Editing a nanobody against a DUF3783 domain-containing protein

Target, a DUF3783 domain-containing protein or one domain of it: MVEESRKYRFIIVHGFSDKEFLDFYNKYKENKLPPAIFAVTTEHSLKMKLEDLINTLIKEHEEFMRKRKGK

Starting nanobody: QVQLVESGGGLVQAGGSLRLSCAASGFTDEIIFAYWYRQAPGKEREWVAAIVISSSETRYADSVKGRFTISRDNAKNTVYLQMNSLKPEDTAVYYCNVVSRTGAGILLEYWGQGTQVTVSA

In silico complex, binder last:
């Protein structure tokens, strides 16, 4: 689990309005920073242990990647 | 299946107008941002315009401000780029880019295949 989480870069976003996040995310993309998985917090995710949240994000990201490549 | 389909590209004389469409289908997650990018031959892809889906707030690259307008139609799940006062420098393949948010909060990005815009002198 921990070693698999080192394969991915995560950015957890909390407290941004949609406008603020648009501006932030645009600058992130334009400056060609290292690719990372972005996740905004939810009421549910805020109550999770950080390790459990990271594992959930990995699983969902991998399912998304399989779905796009699963031909 | 998630799809983004761009249309509306073509050949136009300088000073003319074109309207690009990006039809989004197959999304189960909330679309939060939509973008137009463009890539001219031999150049890196560059950002052109952005819209926040919930509020319709927009942002533009300096090179297109006052000439291009991004908008959307909620009923059709479609994003538009109205391009006026076109210049030869606007010649590029234009790409639709959409960001969605899953129930868990993950952002996912999708890209269309692009539509060619050619502006002749």
């Amino acid at each position: 689990m921990v070693e698999e989480s080192r394969k991915y870069r995560f950015i957890i976003v909390h407290g941004f309005s949609d406008k603020e996040f648009l501006d932030f995310y645009n600058k992130y993309k334009e400056n060609k920073l290292p690719p990372a998985i972005f996740a905004v917090t939810t009421e549910h995710s805020l109550k999770m242990k950080l390790e459990d949240l990271i594992n959930t994000l990995i699983k969902e990201h991998e399912e998304f990647m399989r779905k796009r490549k699963g031909k | 299946q998630v799809q983004l389909v761009e249309s509306g590209g073509g050949l136009v004389q300088a000073g003319g107008s074109l309207r690009l469409s990006c039809a989004a289908s197959g999304f189960t997650d909330e679309i939060i941002f939509a973008y137009w990018y463009r890539q001219a031959p031999g150049k890196e892809r560059e950002w052109v315009a952005a819209i926040v889906i919930s509020s319709s707030e927009t942002r533009y690259a300096d090179s297109v401000k006052g000439r291009f307008t991004i908008s959307r139609d909620n009923a059709k799940n479609t994003v538009y780029l109205q391009m006026n006062s076109l210049k030869p420098e606007d010649t590029a393949v234009y790409y639709c880019n959409v960001v969605s948010r899953t129930g868990a909060g993950i952002l996912l990005e999708y890209w269309g295949q692009g539509t060619q815009v050619t502006v002749s002198a």

At the site, the nanobody's CDR1 and CDR2 cover a target helix bearing F21 and L22. CDR3 pairs its backbone with a target strand at F38 and A39's other neighbor, V40, and reaches another helix at L57, E60 and F64.

Every structure and outcome here is predicted by computation, and none is measured. Numbering is sequential along each chain, with no antibody scheme. Edits are always in the nanobody, and each variant is compared with the parent sequence, the best design so far.

1. What do S54->R and L107->Y do? S54 hydrogen-bonds to target D18, while L107 lies against target F21, Y25 and F38. Result: The variant scores above the parent sequence and replaces it. Y107 keeps the backbone bond to target F38 and trades target Y25 for V40, while R54 has no lasting partner. The ring may suit this hydrophobic patch, though neither edit is isolated.

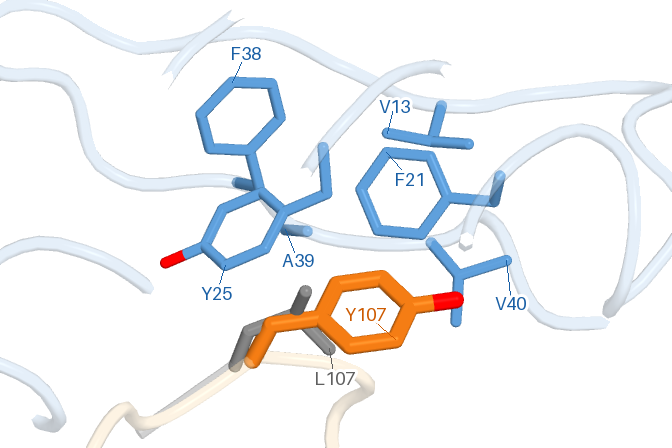
L107->Y, with the old side chain gray, the new one orange, and target residues including F21, F38 and V40 blue. In every panel, a dashed line is a polar contact in that particular model; the text goes by what most predictions agree on, which may be fewer bonds.

2. How do F33->R, V99->P and L108->T fare? F33 touches target D18, F21 and L22, V99 meets target Y25, and L108 meets target F64. Result: The variant scores far below the parent sequence. It cannot be placed reliably on the target, perhaps because hydrophobic contacts with both helices are disturbed at once.

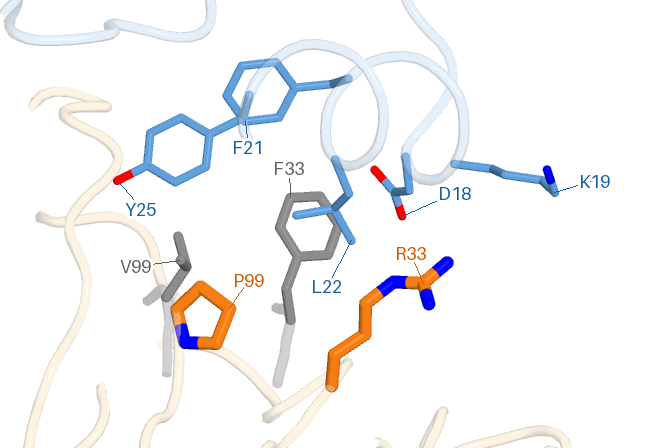
F33->R and V99->P near target F21, L22 and Y25.

3. What follows from F33->L, A50->M and I106->W? F33 and A50 both touch target L22, and I106 rests on target L57. Result: The modelled interface deteriorates sharply. No dependable placement emerges, so crowding by the larger methionine or tryptophan is only a guess.

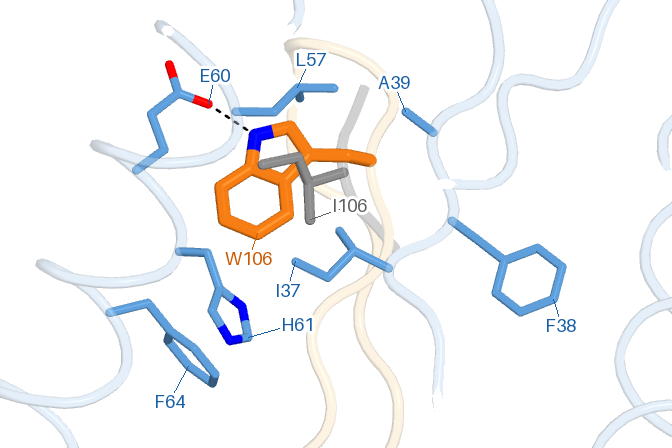
I106->W near target I37, L57 and E60.

4. What does I106->T do alone? The isoleucine leans on target L57. Result: The modelled interface improves, and the edit is carried forward. T106 touches and hydrogen-bonds to target E60, as does nanobody T102, while nanobody Y107 adds target A39. A small hydroxyl side chain probably helps the loop settle around the glutamate.

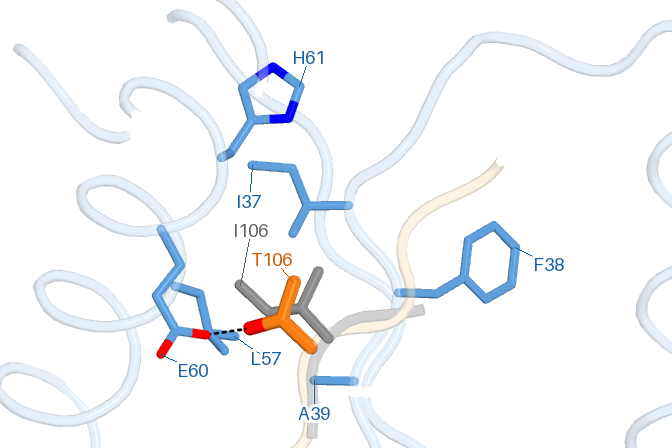
I106->T beside target L57, E60 and H61.

5. How does Y107->K compare? The tyrosine covers target F21, F38, A39 and V40. Result: This variant scores far below the parent sequence. K107 retains the backbone bond and contact with target F38 and hydrogen-bonds to target Y25, but leaves the rest of the patch. A charged, flexible chain is probably a poor cover for this nonpolar surface.

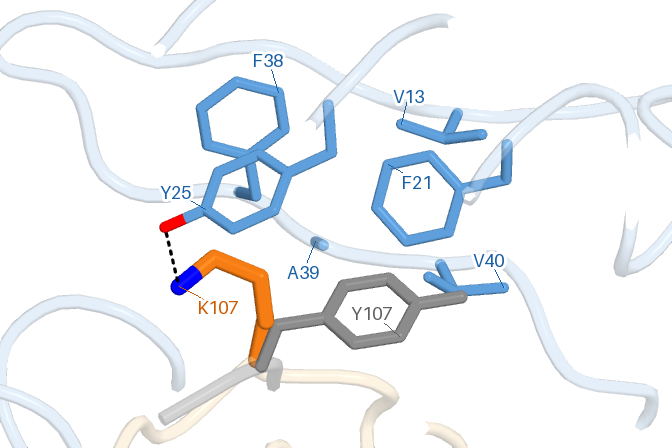
Y107->K among target F21, Y25, F38 and V40.

6. What happens with G105->L and T106->V? G105 pairs backbones with target V40, and T106 hydrogen-bonds to target E60. Result: The modelled interface deteriorates greatly. L105 preserves the pairing and touches target V40 and T42, while V106, lacking a hydroxyl, leaves target E60 for I37. The lost bond or the loss of glycine's flexibility could be responsible.

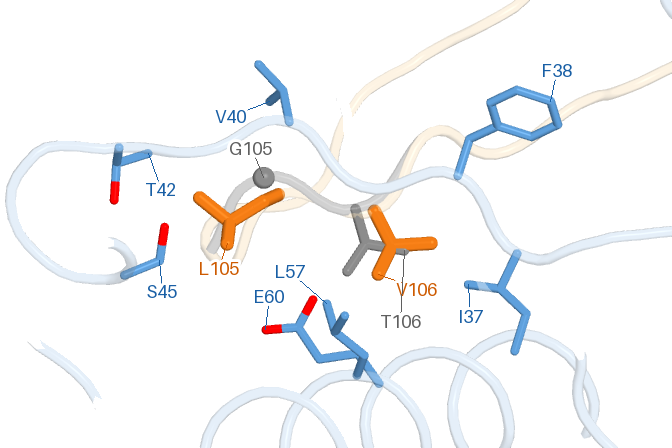
G105->L and T106->V near target I37, V40, T42 and E60.

7. What comes of N97->T, R101->D and G105->E? N97 hydrogen-bonds to target K29, R101 forms a salt bridge with target D18, and both R101 and G105 contact target V40. Result: The variant scores far below the parent sequence, and its position on the target is uncertain. The added negative charges may be repelled by target D18 and E60.

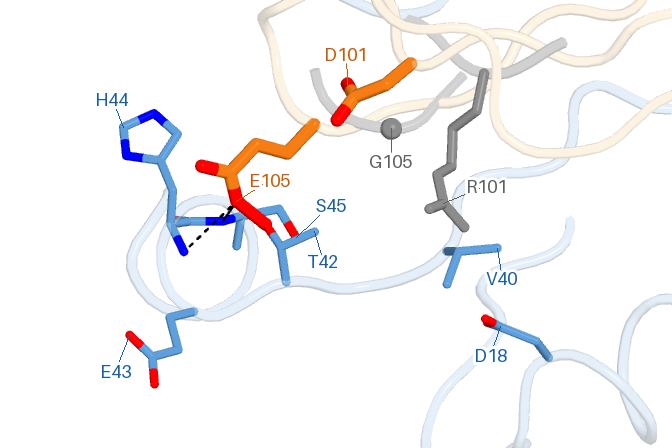
G105->E and R101->D near target D18, V40 and E43.

8. What is the effect of V99->I and Y107->F? V99 touches target Y25, and Y107 spans target F21 and the strand from F38 to V40. Result: The modelled interface deteriorates. I99 still meets target Y25, and F107 keeps all its partners except target A39. Hydrogen bonds also shift around target N26, but these small changes do not clearly explain the decline.

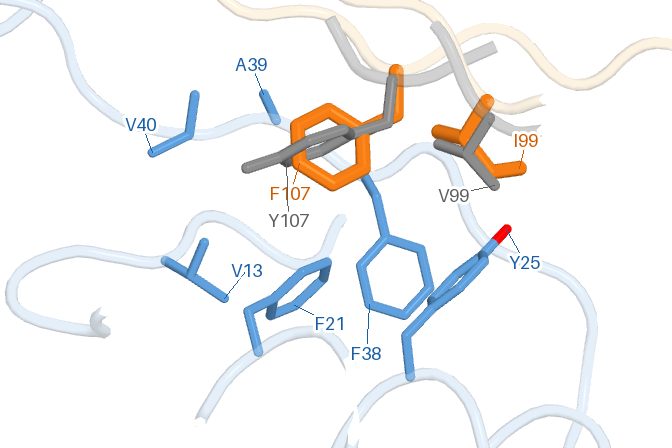
Y107->F and V99->I among target F21, Y25, F38 and A39.

9. Where do F33->I and G105->Y lead? F33 sits against target D18, F21 and L22, and G105 bonds to the backbone of target V40. Result: The variant scores far below the parent sequence. I33 gives up target D18. Y105 hydrogen-bonds to target H44 and spreads as far as target E60, from which nanobody T102 detaches. The ring's broad new contact may come at the cost of the threonines' arrangement around that glutamate.

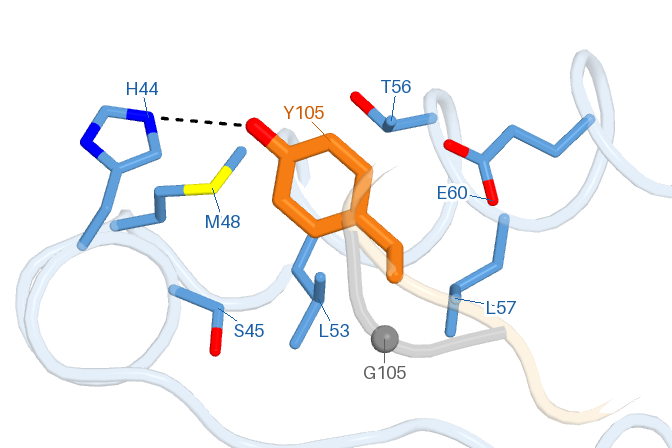
G105->Y near target H44, S45, L53, T56 and E60.

10. What about F33->L, E57->D and T106->L? F33 contacts target D18, F21 and L22, E57 forms a salt bridge with target K19, and T106 bonds to target E60. Result: The variant scores about level with the parent sequence, which stays. L33 still covers target F21 and L22, D57 loses the salt bridge, and L106 lies along target L57, E60 and H61. Added packing may offset the lost polar bonds.

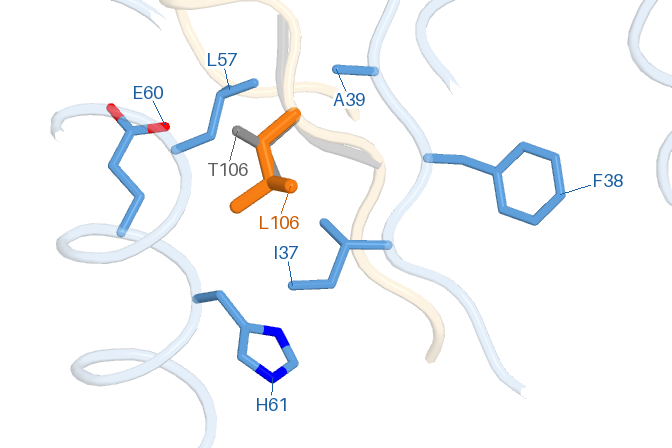
T106->L beside target L57, E60 and H61.

11. How do R59->K and L108->W perform? R59 touches target K19 and L22 and forms a salt bridge with target D23, while L108 meets target F64. Result: They score below the parent sequence. K59 keeps the bridge but loses its other contacts and sits near the like-charged target K27. W108 adds target H61, M65 and R68, while nanobody R101 leaves target V40. Lost packing at 59 or bulk at 108 might outweigh the gains.

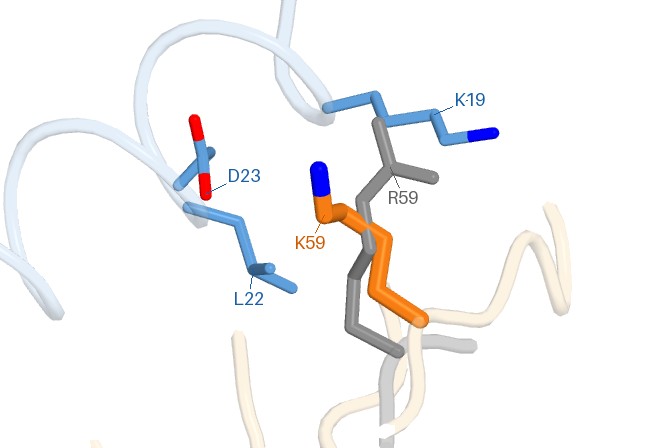
R59->K near target K19, L22 and D23.

12. What changes with Y35->S and V52->R? Y35 touches target L22 and N26 and hydrogen-bonds to the L22 backbone, while V52 meets target D18 and L22. Result: The modelled interface deteriorates severely. S35 hardly reaches target N26, R52 adds target K19, and nanobody Y37 loses its bonds to target N26 and K29. Serine may leave a gap along the helix, and arginine brings positive charge toward a lysine.

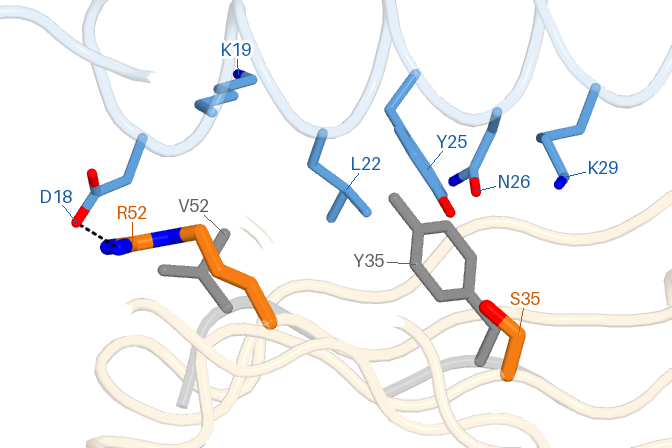
V52->R and Y35->S along target K19, L22 and N26.

13. What do T102->K and L108->M bring? T102 hydrogen-bonds to target E60, and L108 rests against target F64. Result: The variant scores below the parent sequence. K102 touches target E60 with neither a hydrogen bond nor a salt bridge, and M108 meets target E60 and F64. An opposite charge apparently does not replace a well-placed hydroxyl, though methionine may also matter.

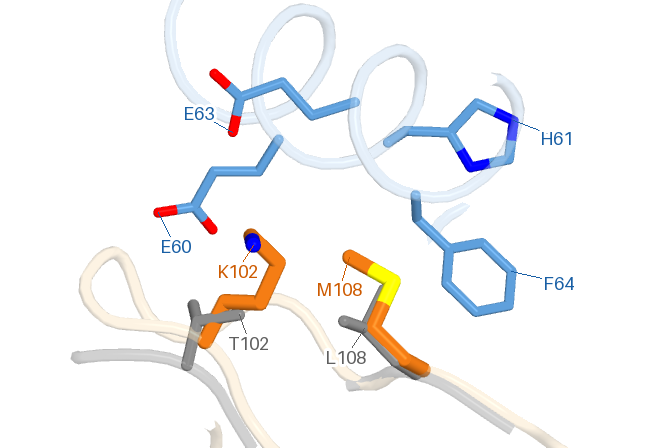
L108->M and T102->K beside target E60 and F64.

14. How do F33->W, I51->T and A104->E compare? F33 covers target D18, F21 and L22, I51 grazes target L22, and A104 only brushes target V40, T42, T56 and E60. Result: The modelled interface deteriorates. W33 bonds to the backbone of target D18 and reaches Y25, T51 has no stable contact, and E104 meets target T56 and E60. Nanobody Y37 loses its bonds to target N26 and K29. The larger ring or the neighboring glutamates could explain the drop.

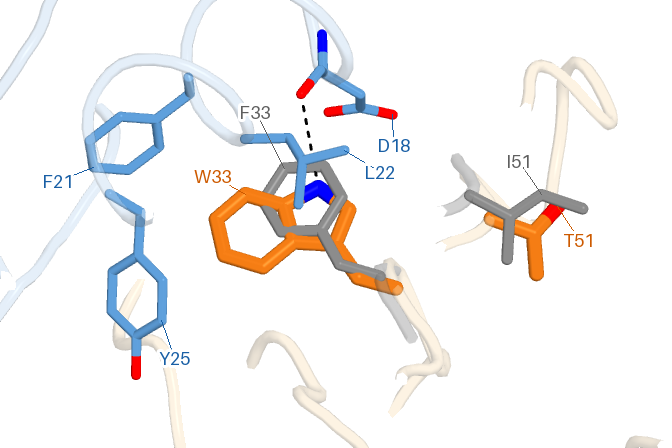
F33->W and I51->T near target D18, F21, L22 and Y25.

15. What does T102->L do by itself? The threonine touches and hydrogen-bonds to target E60. Result: The variant scores far below the parent sequence. L102 stays against the glutamate but cannot bond through its side chain, and the backbone of nanobody A104 bonds there instead. This suggests that the hydroxyl matters and a nonpolar group is poorly suited here.

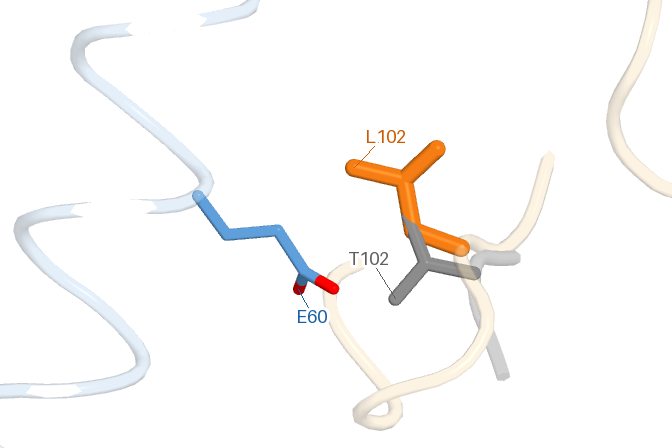
T102->L beside target E60.

16. What follows from L108->Y and Y110->Q? Both original residues press against target F64. Result: The modelled interface deteriorates steeply. Y108 keeps that contact, but Q110 only skims target F64 and R68, and packing also loosens at target K19, Y25 and E60. Removing an aromatic partner of F64 is one plausible cause, and extra bulk at 108 is another.

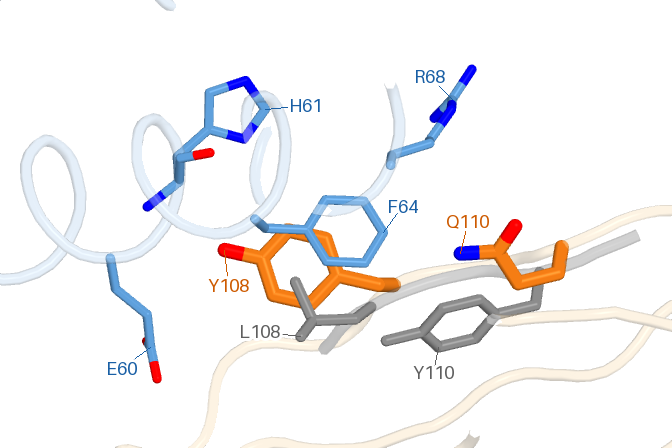
L108->Y and Y110->Q near target H61, F64 and R68.

17. How does E109->V fare? The glutamate touches and hydrogen-bonds to target Y25 and forms a salt bridge with target K29. Result: The variant scores about even with the parent sequence, which is retained. V109 loses both bonds and only grazes target Y25 and F64. Those bonds seem to add little overall, perhaps because water competes for them.

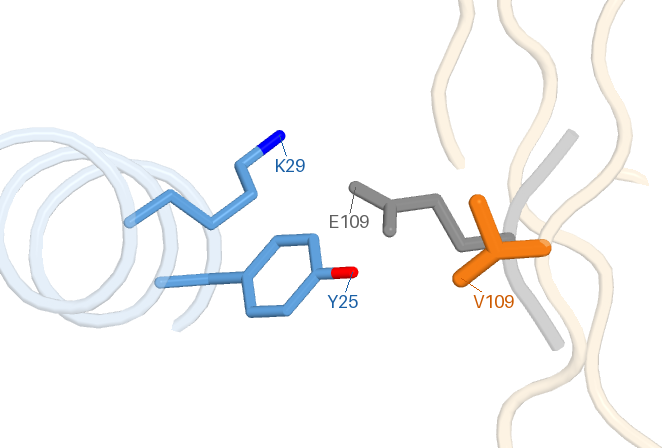
E109->V near target Y25 and K29.

18. What happens with I31->P, G103->R and Y107->I? I31 has no regular partner, G103 brushes target T42, and Y107 covers target F21, F38, A39 and V40. Result: The modelled interface improves, and all three edits are carried forward. P31 remains without a partner. R103 bonds through its backbone to target T42, and touches and hydrogen-bonds to target H44. I107 keeps the strand pairing and exchanges target V40 for Y25. The new polar bonds and hydrophobic fit may both help, but their shares cannot be separated.

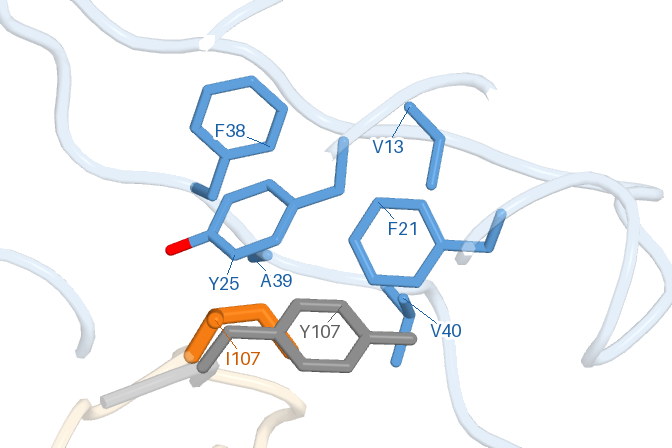
Y107->I among target F21, Y25, F38 and A39.

Variant 18 is the best overall. It carries I31->P, S54->R, G103->R, I106->T and L107->I, scores far above the starting nanobody, and has a confidently predicted interface.

Final nanobody: QVQLVESGGGLVQAGGSLRLSCAASGFTDEPIFAYWYRQAPGKEREWVAAIVIRSSETRYADSVKGRFTISRDNAKNTVYLQMNSLKPEDTAVYYCNVVSRTRAGTILEYWGQGTQVTVSA

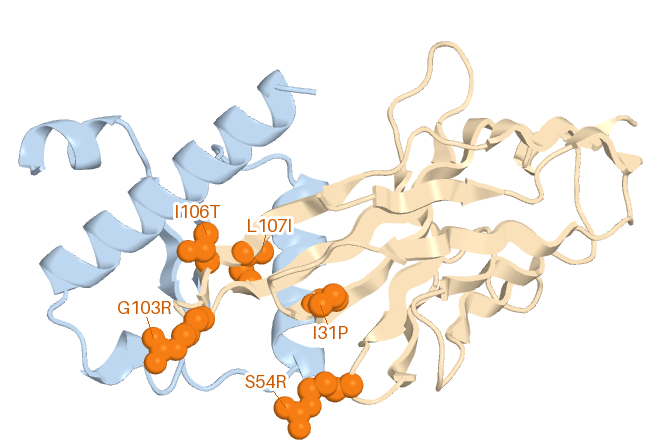
The final complex, with the target pale blue, the nanobody pale orange, and side chains that differ from the start as orange spheres.

Against this target, the predictions favor a CDR3 that pairs with the target strand through positions 105 and 107. They favor glycine at 105, where every replacement scores far lower, although always alongside other edits. Position 107 suits a hydrophobic side chain such as isoleucine or tyrosine over target F21 and F38. Target E60 is best served by threonines at 102 and 106. The case is strongest at 102, since leucine at 106 holds level in one combination. Arginine at 103 may add a useful link to target H44.

On the helices, the predictions favor phenylalanine or leucine at 33 against target F21 and L22, tyrosine at 35 against target L22 and N26, and leucine at 108 with tyrosine at 110 around target F64. These preferences rest on combined edits. The salt bridge from nanobody E109 appears dispensable. The clearest things to avoid are lysine at 107 and leucine at 102, followed by acidic residues in the 101 to 105 stretch and bulky side chains that add contact while disturbing the fit around target E60.